The starting design was a 63-residue minibinder that laid two helices against its target, a Nudix hydrolase domain-containing protein from Pentapetalae. All structures and binding effects described here were computed, not measured.

Target sequence: MACLVARTGRELQRYNMGRRQVVGCIPYRYKNGRDGAISDELEVLVITSQKGNAFMFPKGGWELDESVEEAASRESLEEAGVVGNVECELGKWSFMSKSQETYYEGYMFPLFVKEQLDLWPEKNVRRRIWMSAAKAREACQHWWMKEALDILVERLTSAQKQEEENALACSLS

Starting binder sequence: SQEMREEKRRILERNLRRYQRRLGFLQAMYAASTSGADKAEIQEQIDITKDIISETKELLSML

A model of the two together, with the target as the first chain:
Amino acid sequence: MACLVARTGRELQRYNMGRRQVVGCIPYRYKNGRDGAISDELEVLVITSQKGNAFMFPKGGWELDESVEEAASRESLEEAGVVGNVECELGKWSFMSKSQETYYEGYMFPLFVKEQLDLWPEKNVRRRIWMSAAKAREACQHWWMKEALDILVERLTSAQKQEEENALACSLS
Amino acid sequence: SQEMREEKRRILERNLRRYQRRLGFLQAMYAASTSGADKAEIQEQIDITKDIISETKELLSML
């Protein structure tokens, strides 16, 4: 019943060994630029499920006529109304739907937000909320999205430390 | 930017066609369903799909 409705319009959906391929993004920004610690500056964009009872990052089916990066961009625009730069993959996860009727492989990508639209396709169906990474991790329903967020935070923290080390080395020369 | 505007247009036009097909399929499922619980769930998805189509058309008109 619910899975019949969920399959509507999926004739272009990718599968790998019976697992439905999905792609998602963690849209992110720096609240006040990059002047402080990542834990204080980093915000991520969370959306509600269509029924409004769960928090998640934008995601959807990866279709046959698009690259994985195009799918990540498309889902972020459709569900969250944001456009930006898709960065290197955070990882791949295997999981089963709550009804246990569909197996998934999900790919998650950072999306550095360049533009936030006031009008977007799912504006009246989903809320979107900027949160700290810590609040988003606590709020997010899916364990694999929590793992993707952890990887993003670690990646951005490591990059900031490398930049600080490079700048110090340059000033000491 | 003009590149971002064109990218948005391409995505939205592709998705508009996809959502219009989905709407047709949902309406056929509604008509074929004999269960009141199934009809209610299908109707909810019809309403959501119509709203997404409407918002997508409006956004396209503004590009």
């Amino acid at each position: 019943m619910a899975c019949l409705v969920a399959r509507t319009g999926r004739e272009l959906q990718r599968y790998n060994m019976g697992r439905r391929q999905v792609v998602g993004c963690i849209p992110y920004r720096y609240k006040n630029g990059r002047d402080g610690a990542i834990s204080d500056e980093l915000e991520v964009l969370v959306i509600t499920s269509q029924k409004g009872n769960a928090f998640m990052f934008p995601k959807g089916g990866w279709e046959l006529d698009e690259s994985v990066e195009e799918a990540a961009s498309r889902e972020s625009l459709e569900e969250a109304g944001v456009v930006g730069n898709v960065e290197c993959e955070l990882g791949k996860w295997s999981f089963m739907s709550k009804s246990q009727e569909t197996y998934y492989e999900g790919y998650m990508f950072p999306l550095f937000v360049k533009e936030q639209l006031d009008l977007w396709p799912e504006k009246n169906v989903r809320r979107r909320i900027w949160m700290s990474a810590a609040k988003a991790r606590e709020a997010c329903q899916h364990w694999w999205m929590k793992e993707a967020l952890d990887i993003l935070v670690e990646r951005l923290t490591s990059a900031q430390k490398q930049e600080e080390e490079n700048a110090l080395a340059c000033s000491l020369s | 930017s003009q590149e971002m505007r064109e990218e948005k247009r391409r995505i939205l036009e592709r998705n508009l066609r996809r959502y219009q097909r989905r709407l047709g399929f949902l309406q056929a499922m509604y008509a074929a369903s004999t269960s009141g619980a199934d009809k209610a769930e299908i109707q909810e998805q019809i309403d959501i799909t119509k709203d997404i189509i409407s918002e997508t058309k409006e956004l396209l008109s503004m590009l």

On the binder's first helix, Ile11 and Leu12 rested against target Leu77, while Lys8, Arg14, Arg18 and Arg21 formed salt bridges with acidic target residues. The second helix ran along a target loop containing Leu119, Pro121 and Val125.

The predicted affinity of the Ile52Leu variant came out behind that of the starting design. On the second helix, Ile52 had sat against target Pro121 and Glu122. Leucine is equally hydrophobic but branches farther from the backbone, so shape may have mattered, although the variant could not be placed reliably.

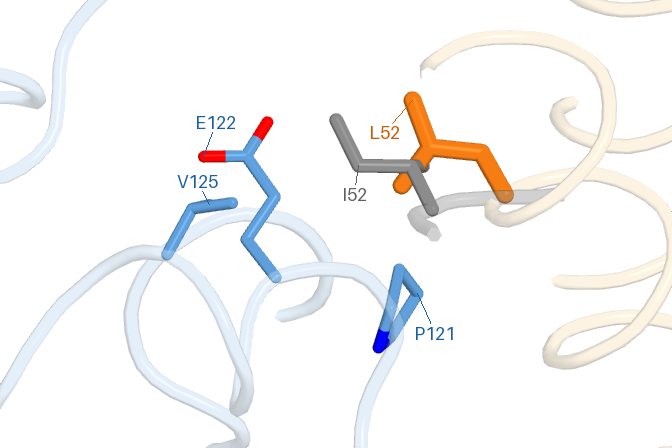
Ile52Leu is shown with the old side chain in gray, the new one in orange, and target Pro121, Glu122 and Val125 in blue. In every panel, a dashed line is a polar contact in that particular model; only those that persist from model to model count as bonds in the text.

With Leu12Phe and Arg14Gln, affinity was estimated to be lower than at the start. Leu12 had touched target Leu77 and Pro121, and Arg14 had paired with target Glu63, Asp65 and Glu66. No dependable structure emerged, and either the added bulk or the lost charge could have been responsible.

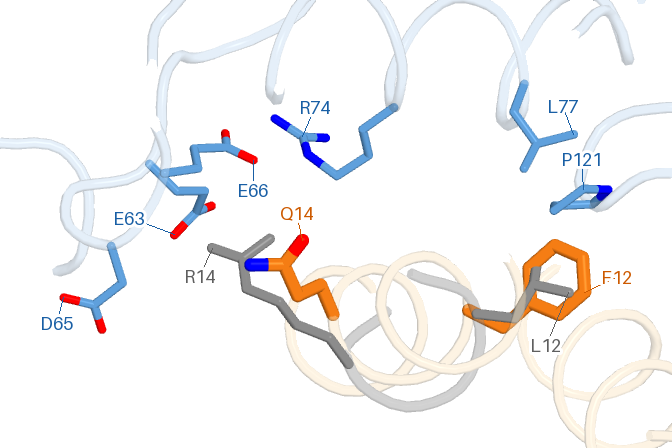
Leu12Phe and Arg14Gln are shown with target Glu63, Asp65, Glu66, Arg74, Leu77 and Pro121.

Carrying Arg21Asn and Leu26Val, the binder was expected to attach less firmly. Both lay on the first helix, where Arg21 had bridged to target Glu11 and Leu26 had no steady partner. Short, neutral asparagine cannot form that salt bridge, and valine suits helices less than leucine does, but the uncertain model left both explanations open.

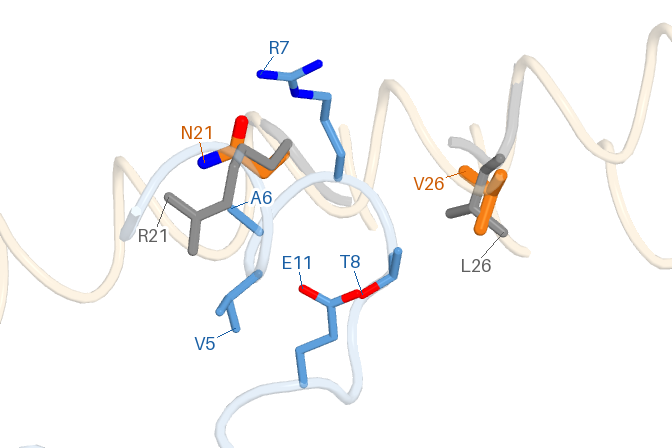
Arg21Asn and Leu26Val appear beside target Val5, Ala6, Arg7, Thr8 and Glu11.

Set against the starting design, the variant with Arg22Lys and Ile52Thr fell behind in computed affinity. Arg22 had made no lasting contact, whereas threonine put a smaller, polar side chain at the position facing target Pro121 and Glu122. Weaker hydrophobic contact was a plausible cause, though the new arrangement was unresolved.

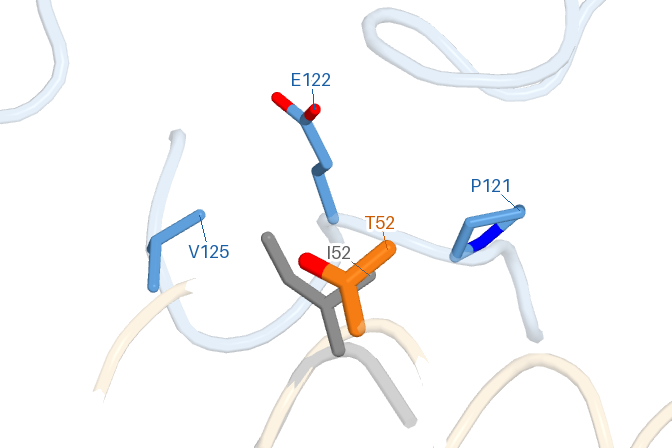
Ile52Thr is shown with target Pro121, Glu122 and Val125.

The affinity of the variant combining Asp38Lys and Glu58Tyr was also estimated to be lower. On the second helix, Asp38 had no regular partner and Glu58 had leaned on target Leu119. The pair removed two negative charges and added a positive one, but no trustworthy geometry was available to explain the result.

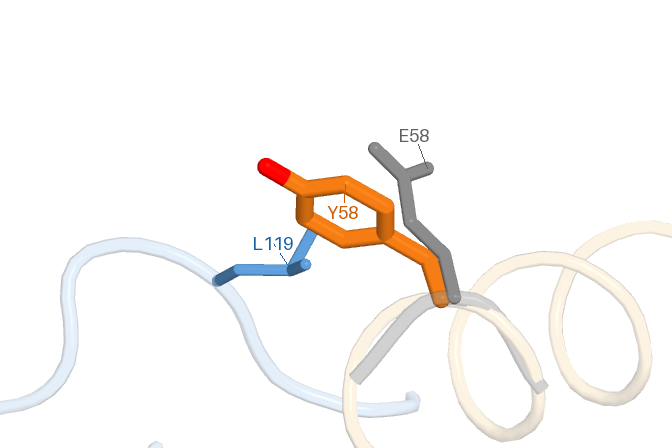
Glu58Tyr, laid onto the earlier design's pose, is shown beside target Leu119.

With Glu58Tyr and Leu59Ala, the binder was predicted to hold less firmly, so the starting design remained the best design so far. Both original residues had touched target Leu119, and alanine removes most of leucine's hydrophobic surface. The new contacts were unclear, however, and the tyrosine was never tested alone.

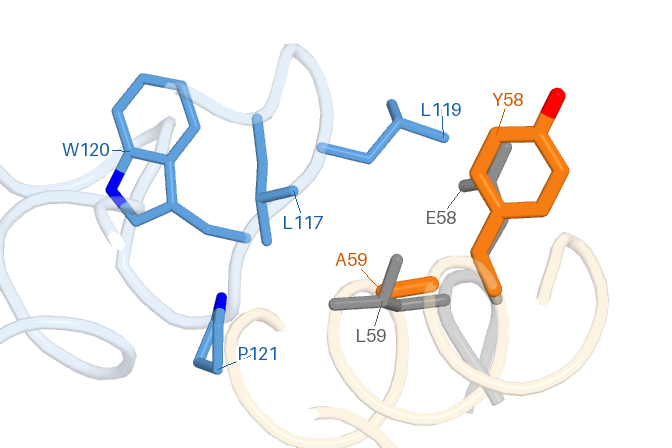
Glu58Tyr and Leu59Ala appear with target Leu117, Leu119, Trp120 and Pro121.

The predicted affinity of the Glu55Leu variant came out far ahead of the starting design's. Glu55, on the second helix, had lain against target Pro121 and hydrogen-bonded to target Asn124. Leucine gave up the hydrogen bond and kept the proline contact. Shielding a carboxylate from water is costly, so this nonpolar patch probably suited a hydrocarbon side chain much better. Leu55 was carried forward.

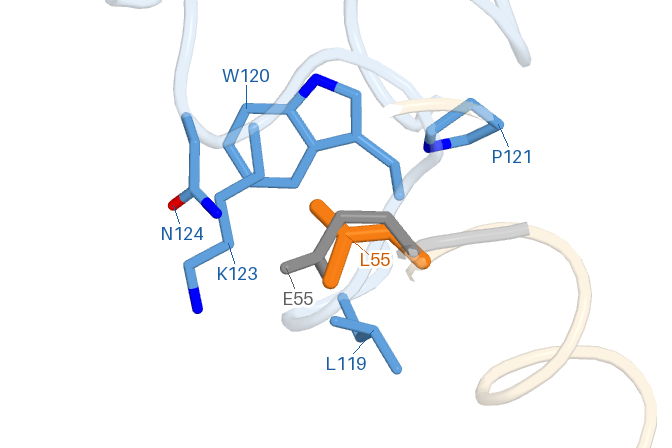
Glu55Leu is shown with target Leu119, Trp120, Pro121, Lys123 and Asn124.

After Lys8Phe and Arg18Ser, affinity was estimated to be far lower than that of the best design so far. Lys8 had stretched along target Val83 and Leu117 and paired with Glu115, while Arg18 had bridged to target Glu63 and Glu78. The variant found no convincing placement, perhaps because neither replacement could complement those acidic groups.

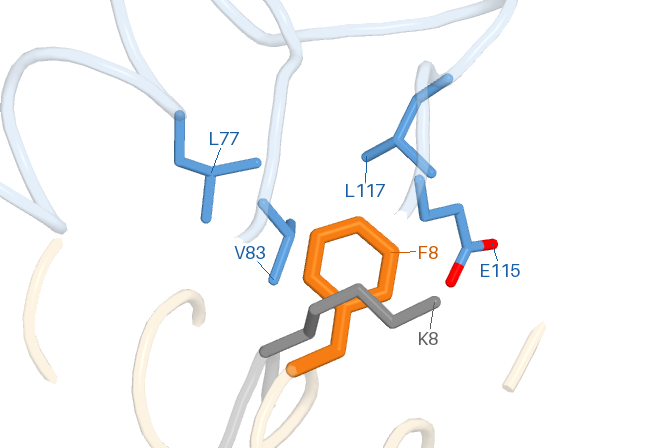
Lys8Phe appears among target Leu77, Val83, Glu115 and Leu117.

Carrying Ile48Leu, the binder was expected to attach less firmly. Ile48, on the second helix, had rested on target Val125, which leucine only grazed. Binder Ile52 picked up a contact with that valine, apparently without making up the difference. As at position 52, the two isomers did not seem interchangeable.

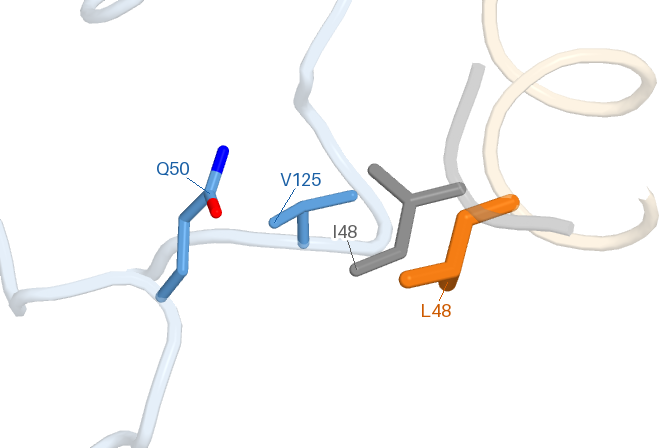
Ile48Leu is shown with target Gln50 and Val125.

The variant with Arg18Pro and Leu55Arg came out far behind in modelled affinity. Proline lost the salt bridges of Arg18 and scarcely reached target Glu63, which also lost its pairing with binder Arg14. Arg55 still met target Pro121 but returned a charge to that nonpolar patch. Since proline also disrupts helices, either substitution could have been costly.

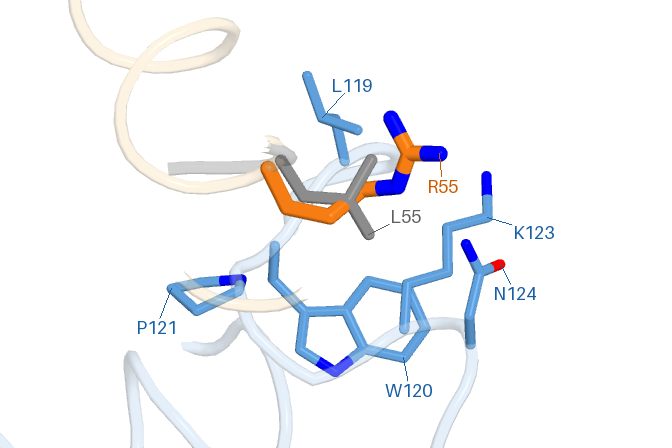
Leu55Arg appears beside target Leu119, Trp120, Pro121, Lys123 and Asn124.

With Ile11Leu and Leu55Ile, affinity was estimated to be higher than that of the best design so far. Leu11 kept target Arg74 and Leu77 and added Ser73, while Ile55 reached target Leu119 as well as Pro121. Binder Arg14 lost its bridge to target Glu63 but settled against Asp65 and Arg74, hydrogen-bonding to the Asp65 backbone. A closer fit on either helix may have helped, and both substitutions were kept.

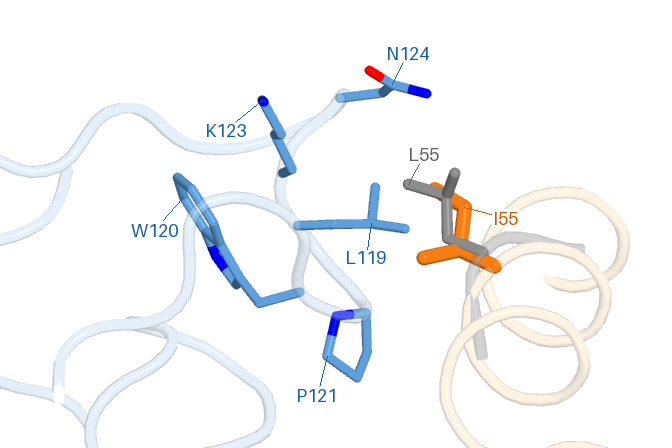
Leu55Ile is shown with target Leu119, Trp120, Pro121, Lys123 and Asn124.

Carrying Phe25Asp, the binder was predicted to attach about as firmly as before. The ring, on the first helix, had covered target Thr8, Gly9 and Glu11. Aspartate kept Thr8 and hydrogen-bonded to the Gly9 backbone, but approached the like charge of Glu11, and binder Asp38 and Ile42 left target Met1. Gains and losses may have cancelled, and Phe25 stayed.

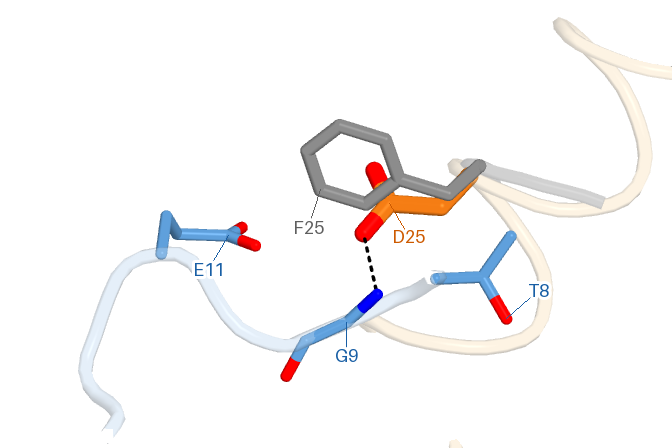
Phe25Asp appears with target Thr8, Gly9 and Glu11.

The computed affinity of the Asp38Glu variant came out about even with the best design so far. Positions 38 and 42 of the binder lost touch with target Met1, as did binder Met29 with target Leu4 and Val5. These contacts with the target's N-terminal end therefore seemed to matter little. The substitution was not kept.

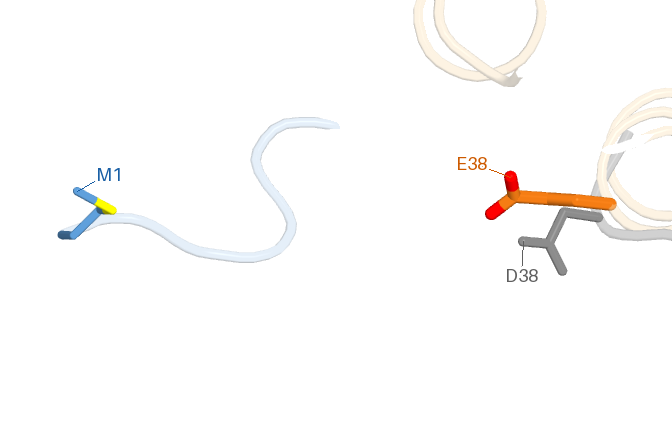
Asp38Glu is shown with target Met1.

The Leu12Tyr variant's affinity was estimated to be far lower. Leucine had fitted against both target Leu77 and Pro121, whereas tyrosine kept only Leu77. Binder Met4, Lys8 and Leu11 also lost contacts, suggesting that the large ring displaced this end of the first helix. New contacts from Arg14 to target Glu70 and from Ile55 to target Trp120 evidently did not compensate.

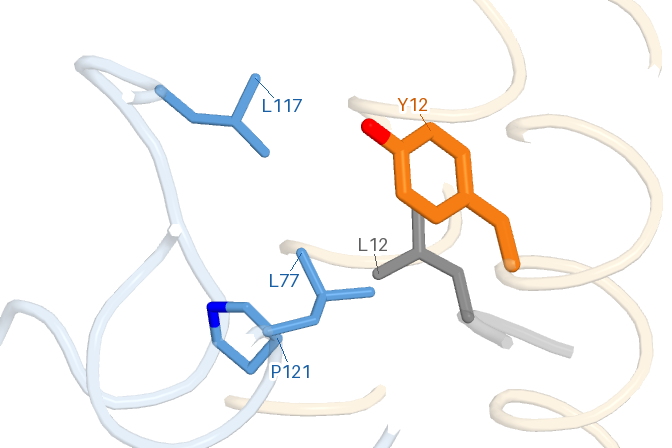
Leu12Tyr appears among target Leu77, Leu117 and Pro121.

With Tyr19Arg, the binder was expected to attach more firmly. Tyrosine, on the first helix, had hydrogen-bonded to target Glu78 and Glu122, and arginine formed salt bridges with both. Nearby, binder Asn15 gained hydrogen bonds to target Arg74 and Glu78. A flexible hydrogen-bond donor may have suited this acidic site better than a rigid ring, and Arg19 was carried forward.

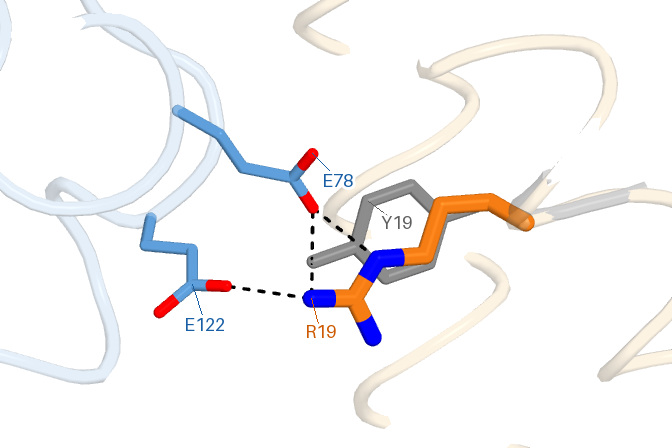
Tyr19Arg is shown with target Glu78 and Glu122.

Set against that new best design, the variant with Glu7Leu and Arg19Gln came out roughly even in predicted affinity. Position 7 only brushed the target before and after, while glutamine replaced the salt bridges with a hydrogen bond to target Glu78. Either the charge at position 19 was dispensable or Leu7 offset its loss. Neither substitution was kept.

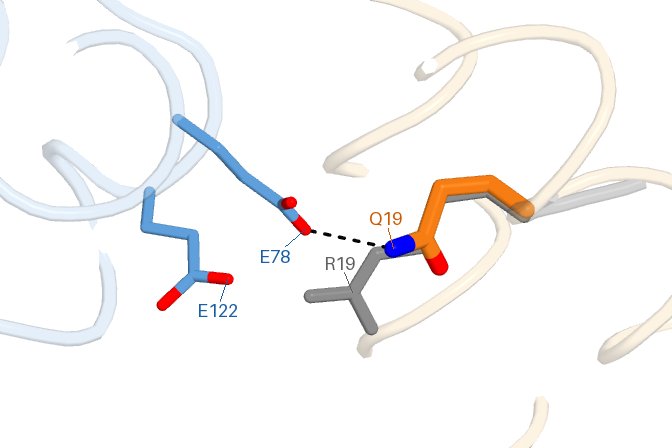
Arg19Gln appears beside target Glu78 and Glu122.

The Glu7His variant's affinity was estimated to be close to that of the best design so far. Early in the first helix, Glu7 had skimmed target Ser73, Val83 and Gly84, and histidine made only glancing contact with Ser73. This position probably lay too near the rim to matter much, and glutamate stayed.

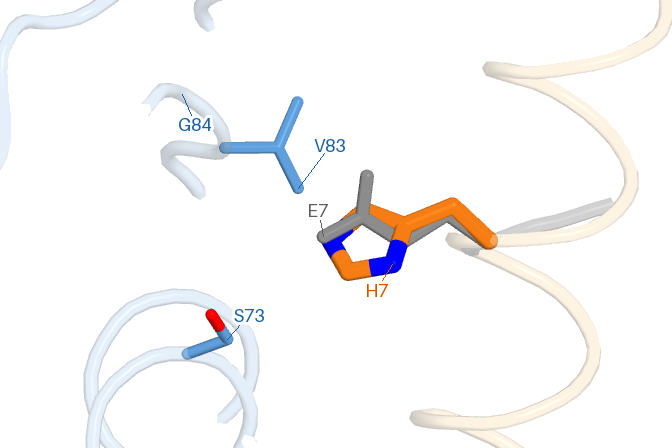
Glu7His is shown with target Ser73, Val83 and Gly84.

Carrying Leu11Phe and Ile52Leu, the binder was predicted to attach far less firmly. Leu11 had nestled against target Ser73, Arg74 and Leu77, and Ile52 against target Pro121 and Glu122, but the variant's position could not be established. Ile52Leu had already been unfavorable alone in the starting design, and a ring crowding the target helix may have added to the cost.

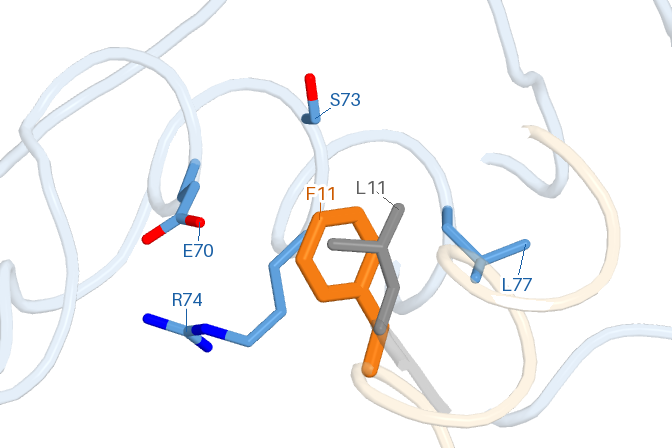
Leu11Phe appears with target Glu70, Ser73, Arg74 and Leu77.

Tried again with Arg19 in place, Phe25Asp came out about even in modelled affinity. Phenylalanine had touched target Thr8 and Gly9, whereas aspartate kept only Thr8 and sat near the like-charged target Glu11. With no backbone hydrogen bond to compensate this time, the result suggested that the ring contributed little. The substitution was not adopted.

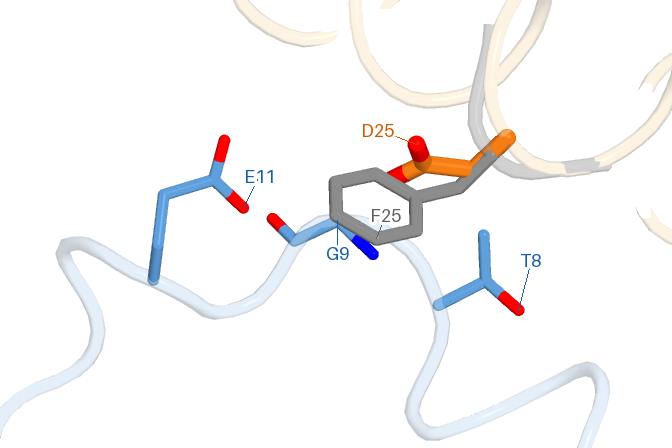
Phe25Asp is shown beside target Thr8, Gly9 and Glu11.

The best design overall differed from the start by Ile11Leu, Tyr19Arg and Glu55Ile. It was predicted to bind far better, and its interface was modelled with confidence.

Final binder sequence: SQEMREEKRRLLERNLRRRQRRLGFLQAMYAASTSGADKAEIQEQIDITKDIISITKELLSML

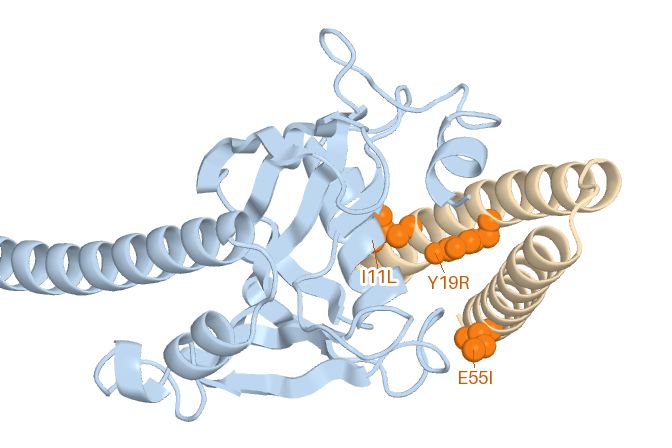
The whole final complex is shown with the target in pale blue, the binder in pale orange, and side chains that differ from the start as orange spheres.

Against this target, the predictions favored aliphatic side chains along the loop from Leu119 to Val125. The clearest case was binder position 55, where leucine alone brought a large gain over glutamate and isoleucine served in the final design. Positions 48 and 52 did better with isoleucine than leucine, and Leu59 completed that surface. On the first helix, leucines at 11 and 12 covered target Leu77.

The predictions also favored basic or hydrogen-bonding side chains opposite the target's acidic residues: Lys8 facing Glu115, Arg14 facing Asp65 and Glu66, Arg18 and Arg21 facing Glu63, Asn15 facing Glu78, and Arg19 reaching both Glu78 and Glu122. Binder positions 7, 25 and 38 tolerated a single substitution each without gain. The changes to avoid appeared to be a charge at 55, aromatic rings at 11 or 12, proline within the first helix, and loss of the basic residues at 8, 14, 18 or 21, although most of these were seen only alongside a second substitution.